# A minibinder on the surface of N-acetyltransferase p20

The binder covered a helical face of the target, where methionines and other nonpolar side chains lay among acidic ones, and reached across neighbouring strands and loops. The target was the uncharacterized N-acetyltransferase p20 from Bacillus licheniformis, and the binder was a 73-residue minibinder. All structures and binding outcomes described here were computed rather than measured.

Target sequence: METLYTERLTLRKMELEDADVLCQYWSDPEVTKYMNITPFTDVSQARDMIQMINDLSLEGQANRFSIIVKETDEVIGTCGFNMIDQENGRAEIGYDLGRNHWGKGFASEAVQKLIDYGFTSLNLNRIEAKVEPENTPSIKLLNSLSFQKEGLLRDYEKAKGRLIDVYMFSLLKREYAG

Starting binder: MSSRYSLSFSFFESNKPPPGFKSKRLLAAYEGHALITQEEFFEITKDMDFEEMFEYFKKLRKEAEEKAKKKKQ

The two are predicted to dock like this:
Amino acid sequence: METLYTERLTLRKMELEDADVLCQYWSDPEVTKYMNITPFTDVSQARDMIQMINDLSLEGQANRFSIIVKETDEVIGTCGFNMIDQENGRAEIGYDLGRNHWGKGFASEAVQKLIDYGFTSLNLNRIEAKVEPENTPSIKLLNSLSFQKEGLLRDYEKAKGRLIDVYMFSLLKREYAG
Amino acid sequence: MSSRYSLSFSFFESNKPPPGFKSKRLLAAYEGHALITQEEFFEITKDMDFEEMFEYFKKLRKEAEEKAKKKKQ
């Protein structure tokens, strides 16, 4: 899995050594509010999650990076493509960030790099995001990156024991300015 | 104030493969010990939500760990 770089960030394959810090984030109910996990209560859950995601990414059908601030060498969250459909040239973006790292432009910086990587290195045609309607910060981020809201998908996914609505957002390669 | 309106938030949506995914690669659940292929894992878990899939993976990992320990005896 290729390591990616931005002005302030390193995006690298998740490692088991990230589990202590990632568990702090994934145990925070505000971080997990719009994720499809219940807050973790034990670091072994974070280790198992890292292992599962890395194992399930081996054929290139998904990837997840740890987000590292270069200046401090601190792991601040994760991001990547939850699903990569190479045959149809499309992928779905996902990300999470520890609460004390919000409001500093890190999510936007990381997602911009994923978009560039997806269109130029993975040769995708379409990048998608599915966002709960109440997730206003995600909606603002996607709008700021010129994603188009395509519509509301009612009762689209089961998450944490209930069916949820999601907005479908997309960005096409021909719309990407690089 | 713009600082109250954080750009940081999270979604960890779907980790399911695209339709028609095929792979004979073994699921390396514990120290290279595997019980099933990735294709078999996704077929078994196709109707599970993410947390159910995660619990099934943890079960496979524990079984692979037990198998690895017996092999070292």
């Amino acid at each position: 899995m290729e390591t990616l770089y931005t002005e302030r960030l390193t995006l690298r394959k998740m490692e088991l050594e990230d589990a202590d810090v990632l568990c702090q984030y994934w145990s925070d109910p505000e971080v997990t509010k719009y994720m499809n996990i219940t807050p973790f209560t034990d670091v072994s859950q974070a280790r198992d999650m890292i292992q599962m995601i890395n194992d399930l990414s081996l054929e290139g059908q998904a990837n997840r990076f740890s987000i590292i601030v270069k200046e401090t060498d601190e792991v601040i969250g994760t991001c990547g493509f939850n699903m990569i459909d190479q045959e149809n040239g499309r992928a779905e973006i996902g990300y999470d960030l520890g609460r004390n790292h919000w409001g500093k432009g890190f999510a936007s910086e990381a997602v911009q790099k994923l978009i560039d990587y997806g269109f130029t290195s993975l040769n995708l045609n379409r990048i998608e995001a599915k966002v709960e309607p109440e997730n206003t910060p995600s909606i603002k981020l996607l709008n700021s990156l010129s994603f188009q809201k395509e519509g509301l998908l009612r009762d689209y996914e089961k998450a944490k024991g209930r069916l949820i609505d999601v907005y479908m957002f997309s960005l096409l390669k021909r719309e990407y300015a690089g | 104030m713009s600082s109250r309106y954080s750009l940081s938030f999270s979604f960890f949506e779907s980790n399911k493969p695209p339709p028609g995914f095929k792979s004979k690669r073994l699921l390396a659940a514990y120290e290279g010990h595997a019980l099933i292929t990735q294709e078999e894992f996704f077929e078994i878990t196709k109707d599970m939500d993410f947390e159910e899939m995660f619990e099934y993976f943890k079960k496979l990992r524990k079984e692979a760990e037990e198998k690895a320990k017996k092999k070292k005896q």

Each round modified the current lead, initially the starting binder. Residues belong to the binder unless marked as the target's.

## The N-terminal loop and helix 2

Round 1. With S8G, R25K and F54L installed, the design was predicted to be an equivalent binder, and the start remained the lead. In helix 2, L54 kept the phenylalanine's contacts with target F40, D48, M49 and M52 but lost target Q45, suggesting that a smaller hydrophobe could serve. K25 preserved the salt bridge to target E59, and G8 gained a backbone hydrogen bond to target L97 as the binder repositioned.

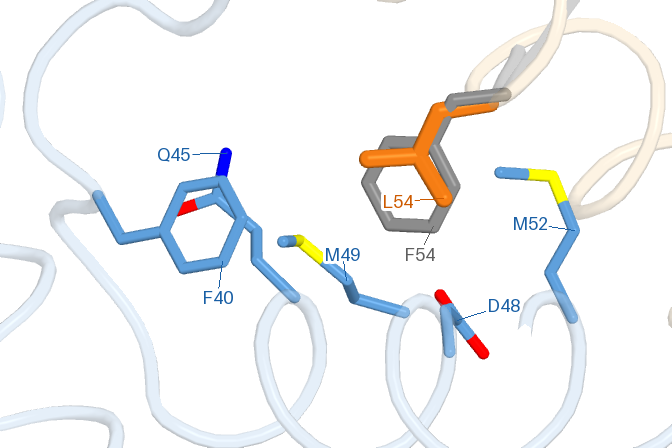
F54L beside target F40, M49 and M52, with the old side chain gray, the new one orange and target residues blue. Here and below, any dashes link polar atoms that lie close in one sampled model; a bond that most other predictions lack is treated as absent in the text.

Round 2. P18M, R25F and F57Y versus the current lead: equivalent in predicted binding, and not kept. The Y57 hydroxyl added a hydrogen bond from helix 2 to target D55. In the loop, F25 gave up the salt bridge to target E59 and M18 lost target Q61, so gains and losses may have cancelled.

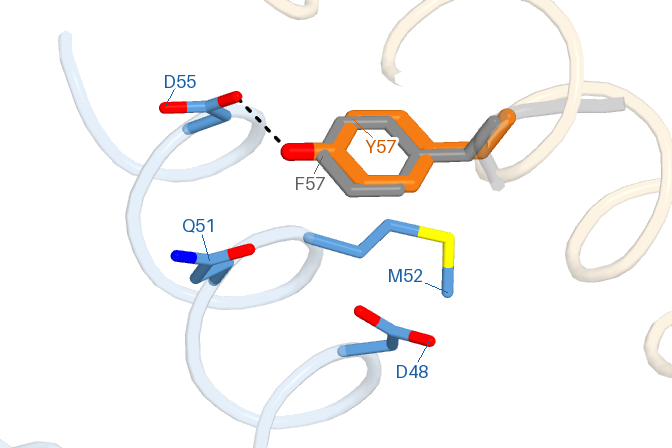
F57Y with target D48, Q51, M52 and D55.

Round 3. Once Y5F, F12R and E51D were in the sequence, predicted affinity was essentially unchanged, and the lead stood. Loop residue 12 traded nonpolar contact with target I53 for salt bridges to target E132 and E157. F5 settled against target W102 and P137, while the shorter D51 retained hydrogen bonding to target T38.

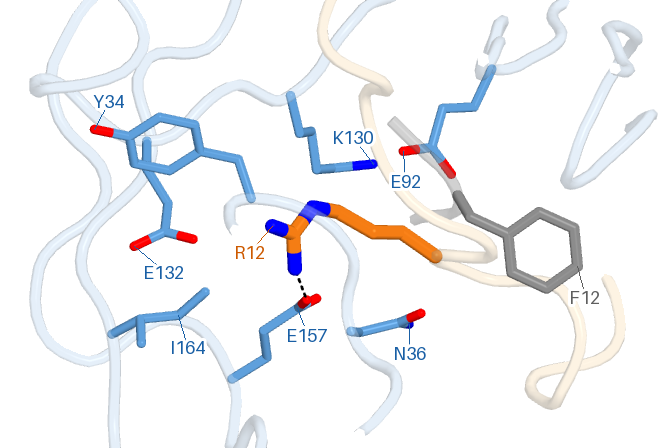
F12R near target E132 and E157, with the old binder overlaid on the new pose.

Round 4. Under S8G, F11M and E13G, modelled affinity moved slightly upward, and this variant became the lead. E13 had sat near target E92 and E157; glycine removed that like-charge pairing and made a backbone hydrogen bond to target N36. M11 engaged target R64, while G8 only grazed the surface. Relief of repulsion was a plausible cause, although no mutation was tested alone.

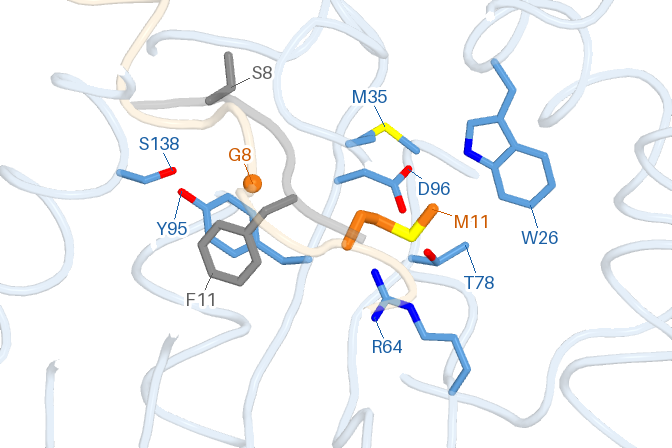
F11M and S8G among target M35, R64, Y95 and S138.

Round 5. With M11F and K58R installed, the design was a slightly better binder in the prediction, and both were carried forward. K58 had simply rested against target D48. R58 formed a salt bridge with it, touched target Q45 and hydrogen-bonded to target S44. The restored F11 largely disengaged from target R64, so arginine's broad, bond-donating end group seemed the likelier contributor.

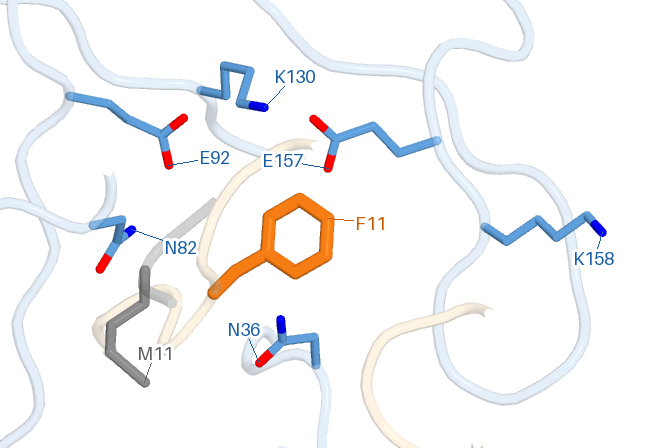
M11F near target N36, N82 and E92, with the old binder superimposed on the new pose.

Round 6. G8S, F12R and E51D against the current lead: comparable computed binding, so none was retained. R12 again reached target E132 and E157, leaving nonpolar target I53 and L56. S8 hydrogen-bonded to target E30, N135 and S138, and D51 held target T38. The binder moved, however, and F41 lost target L56, perhaps offsetting the new polar contacts.

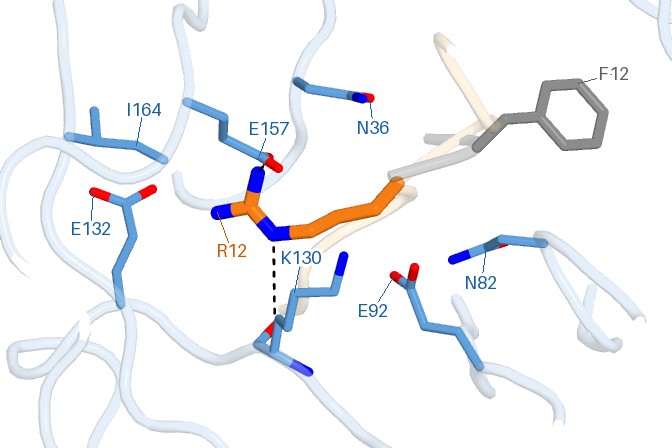
F12R near target K130, E132 and E157, with the old binder overlaid on the new pose.

## Aromatic positions and their neighbours

Round 7. Once A29Y, Q38T and F54H were in the sequence, predicted affinity was far lower, and the variant was dropped. No reliable complex emerged, so new contacts could not be read. A29 in the loop and Q38 in helix 1 had made little contact, whereas F54 had lain against target F40, M49 and M52. A polar histidine probably suited that patch poorly, though the other mutations could have contributed.

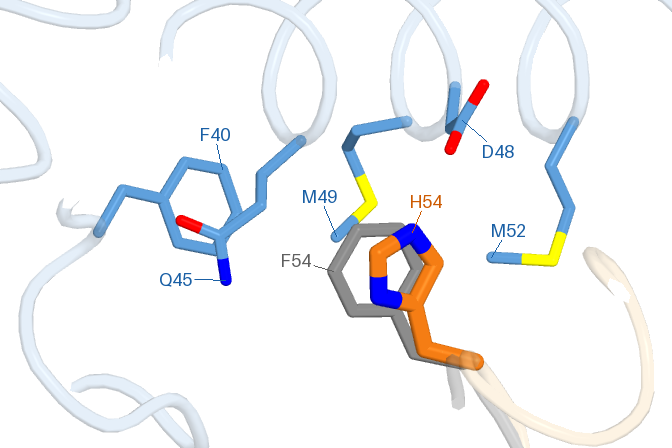
F54H with target F40, Q45, D48, M49 and M52.

Round 8. Under F9H and R25Y, computed affinity hardly moved, and the lead was unchanged. Loop residue 9 left target M35 for hydrogen bonds to target E92 and nearby backbone. Y25 lay along target L58 and E59 without arginine's salt bridge. Polar groups must shed water to pair up, which may explain why the new bonds brought no net benefit.

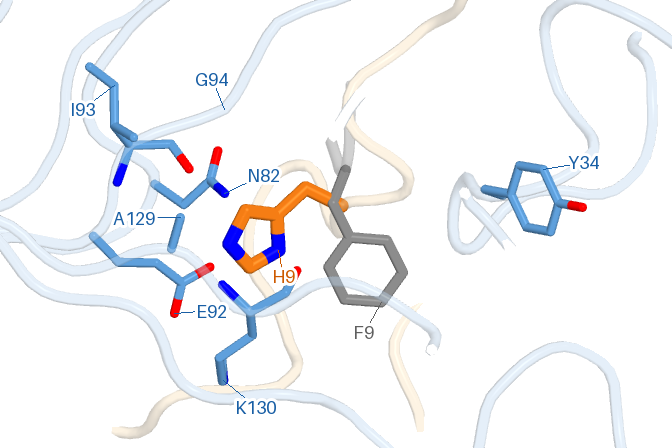
F9H among target Y34, E92, I93 and K130.

Round 9. With R4L, F9S and S23K installed, the binder was predicted to match the current lead and was set aside. L4 touched target W102 as arginine had, and K23 replaced a hydrogen bond to target E59 with a salt bridge. S9 exchanged target M35 for hydrogen bonds to target N36 and K130. In the rearranged complex M1 covered target M35, possibly compensating for the missing ring.

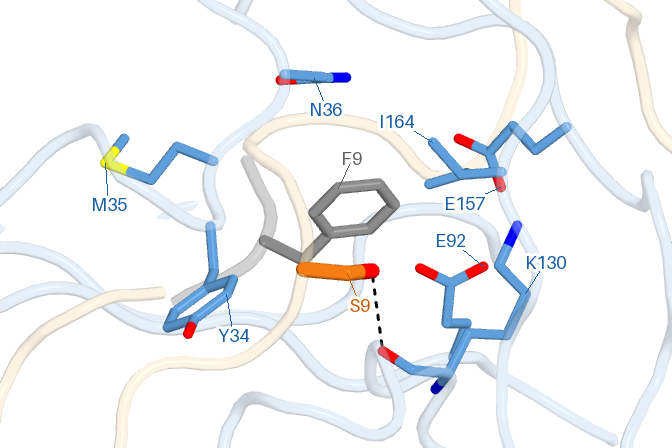
F9S near target M35, N36 and K130.

Round 10. S3E, F54L and F57Y versus the current lead: level in modelled affinity, and not adopted. L54 again preserved contact with target F40, M49 and M52, and Y57 again hydrogen-bonded to target D55. Residue 3 stayed peripheral, while R61 lost its salt bridge to target D48 as the binder resettled.

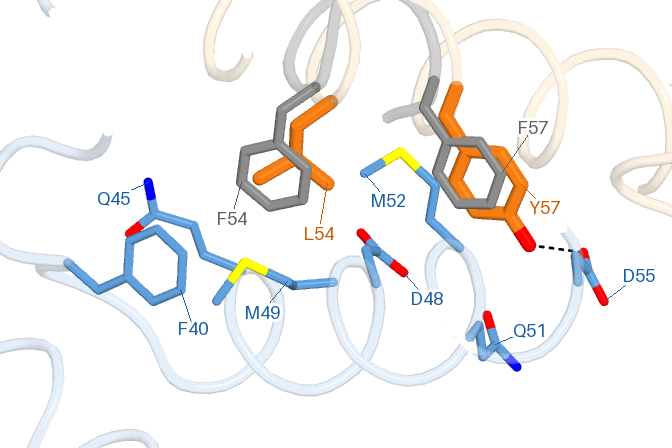
F54L and F57Y along target F40, M49, M52 and D55.

Round 11. Once S3R, R4K and F57Y were in place, expected affinity was much the same, and the lead held. R3 reached target K140 and L141, K4 stayed on target W102, and both made backbone hydrogen bonds to target G103. Y57 bonded to target Q51 and D55, but R61 again lost its salt bridge. A busier N terminus thus brought no evident advantage.

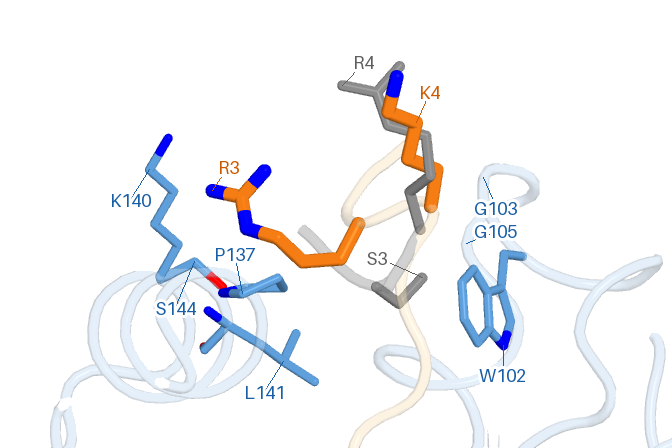
S3R and R4K near target W102, G103, K140 and L141.

Round 12. Under S10I, F54D and R58M, predicted affinity fell steeply, and the mutations were discarded. The binder could not be placed with confidence. Aspartate would replace the ring covering target M49 and M52 with a negative charge near target D48, while M58 could not keep arginine's salt bridge there. S10 had hydrogen-bonded to target N36 through its backbone. Position 54 was again a suspect, though not isolated.

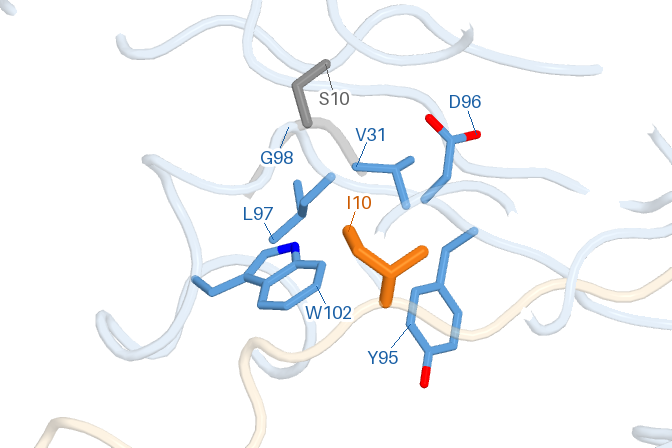
S10I near target V31, Y95 and W102, with the old binder superimposed on the new pose.

## The start of helix 2 and the loop before helix 1

Round 13. With Q38A, E51D and M53K installed, the design was an equivalent binder in the prediction and was not carried forward. Residue 38 remained marginal, D51 kept its bonds to target T38, and K53 only brushed target M52, where methionine had made firmer contact. Loop contacts with target E59 lapsed, while S3 gained target P137 and S138.

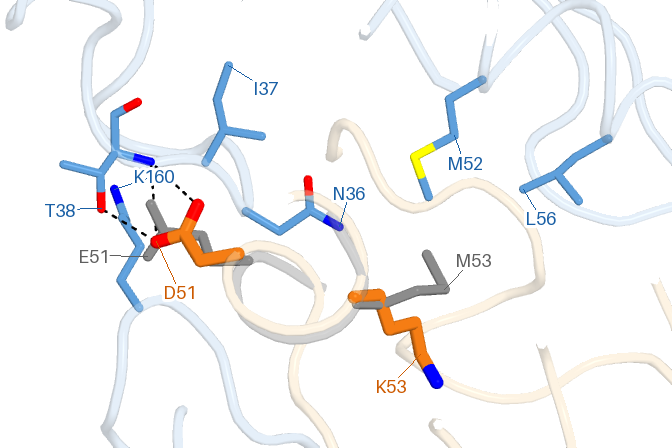
E51D and M53K with target I37, T38 and M52.

Round 14. L26P, L27V and E51D versus the current lead: stronger predicted binding, making this the new lead. Residue 26 had no persistent target contact before or after, V27 drew back from target D55, and D51 reproduced glutamate's contacts with target I37 and T38. F57 swapped target D55 for target D48. These contacts did not explain the gain. E51D had appeared in several neutral variants, so stiffening of the loop by proline and valine was one possibility.

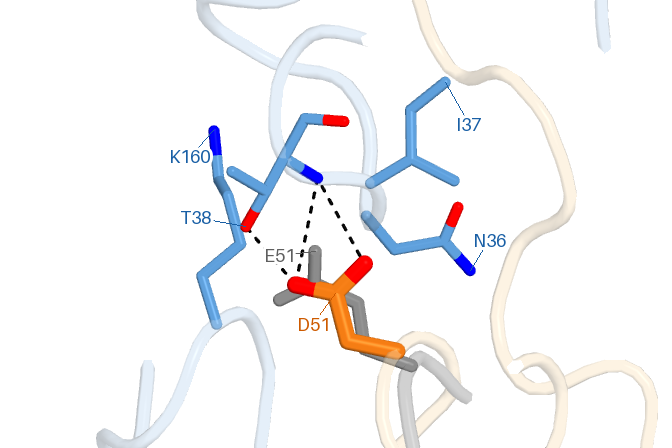
E51D beside target N36, I37, T38 and K160.

Round 15. Once F12R and R25E were in the sequence, computed affinity was about unchanged, and neither was kept. R12 abandoned target I37, M49, I53 and R64 for target M83 and K130 in an altered pose. E25 replaced a salt bridge with like charge near target E59. That this was tolerated suggested the bridge was dispensable.

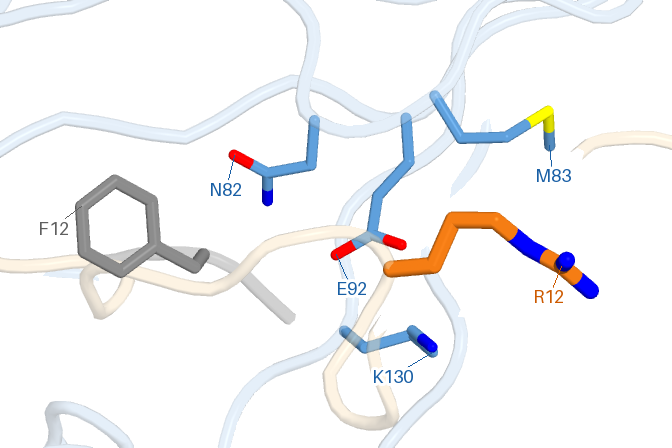
F12R near target N82, M83 and K130, with the old binder overlaid on the new pose.

Round 16. Under F12R and F57Y, predicted affinity stayed level, and the lead remained. R12 left its nonpolar site for target N36 and N82, close to the like charge of target R64. Y57 bonded to target D55 but lost target D48 and Q51. As the binder moved, R4 gained a salt bridge to target E30, perhaps balancing the losses.

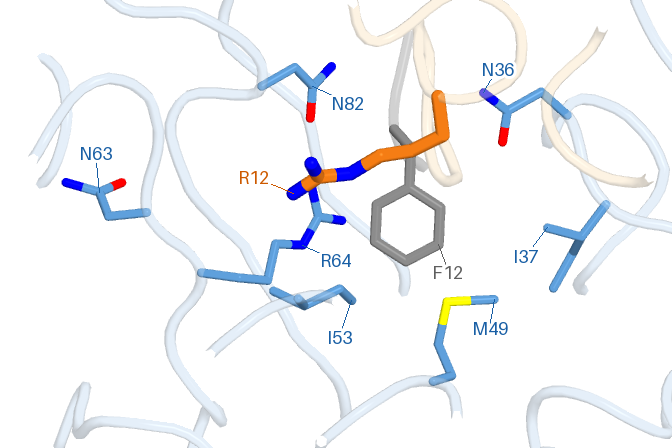
F12R among target N36, I53, R64 and N82.

## The whole interface

The best design came from round 14 and was predicted to bind far better than the start. It carried S8G, E13G, L26P, L27V, E51D and K58R, and its interface was modelled with confidence.

Final binder: MSSRYSLGFSFFGSNKPPPGFKSKRPVAAYEGHALITQEEFFEITKDMDFDEMFEYFRKLRKEAEEKAKKKKQ

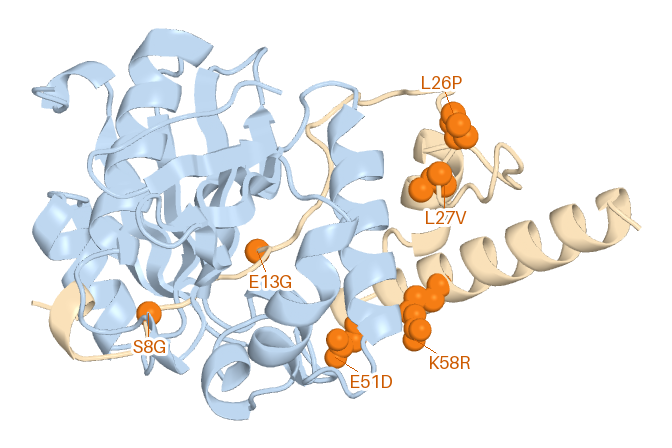
The final complex, with the target pale blue, the binder pale orange and side chains differing from the start as orange spheres.

The predictions favored a hydrophobic helix 2 face, with F50, F54 and F57 around target M52. Position 54 accepted phenylalanine or leucine, and position 57 phenylalanine or tyrosine. Flanking them, the favored design had arginine at 58 paired with target D48 and an acidic residue at 51 bonded to target T38. From helix 1, F41 and F42 covered target L56, though neither was varied.

In the loop, the predictions favored a combination with glycine at 8 and 13, proline at 26 and valine at 27. F9 lay against target Y95 and W102, F11 against target W26 and M35, and F12 against target I37, M49 and I53, although each position tolerated a replacement in some variant. Extra polar contacts often brought no net gain. The features to avoid, as inferred from grouped mutations, were an acid near target E92 and E157 and, above all, a polar or charged side chain at 54.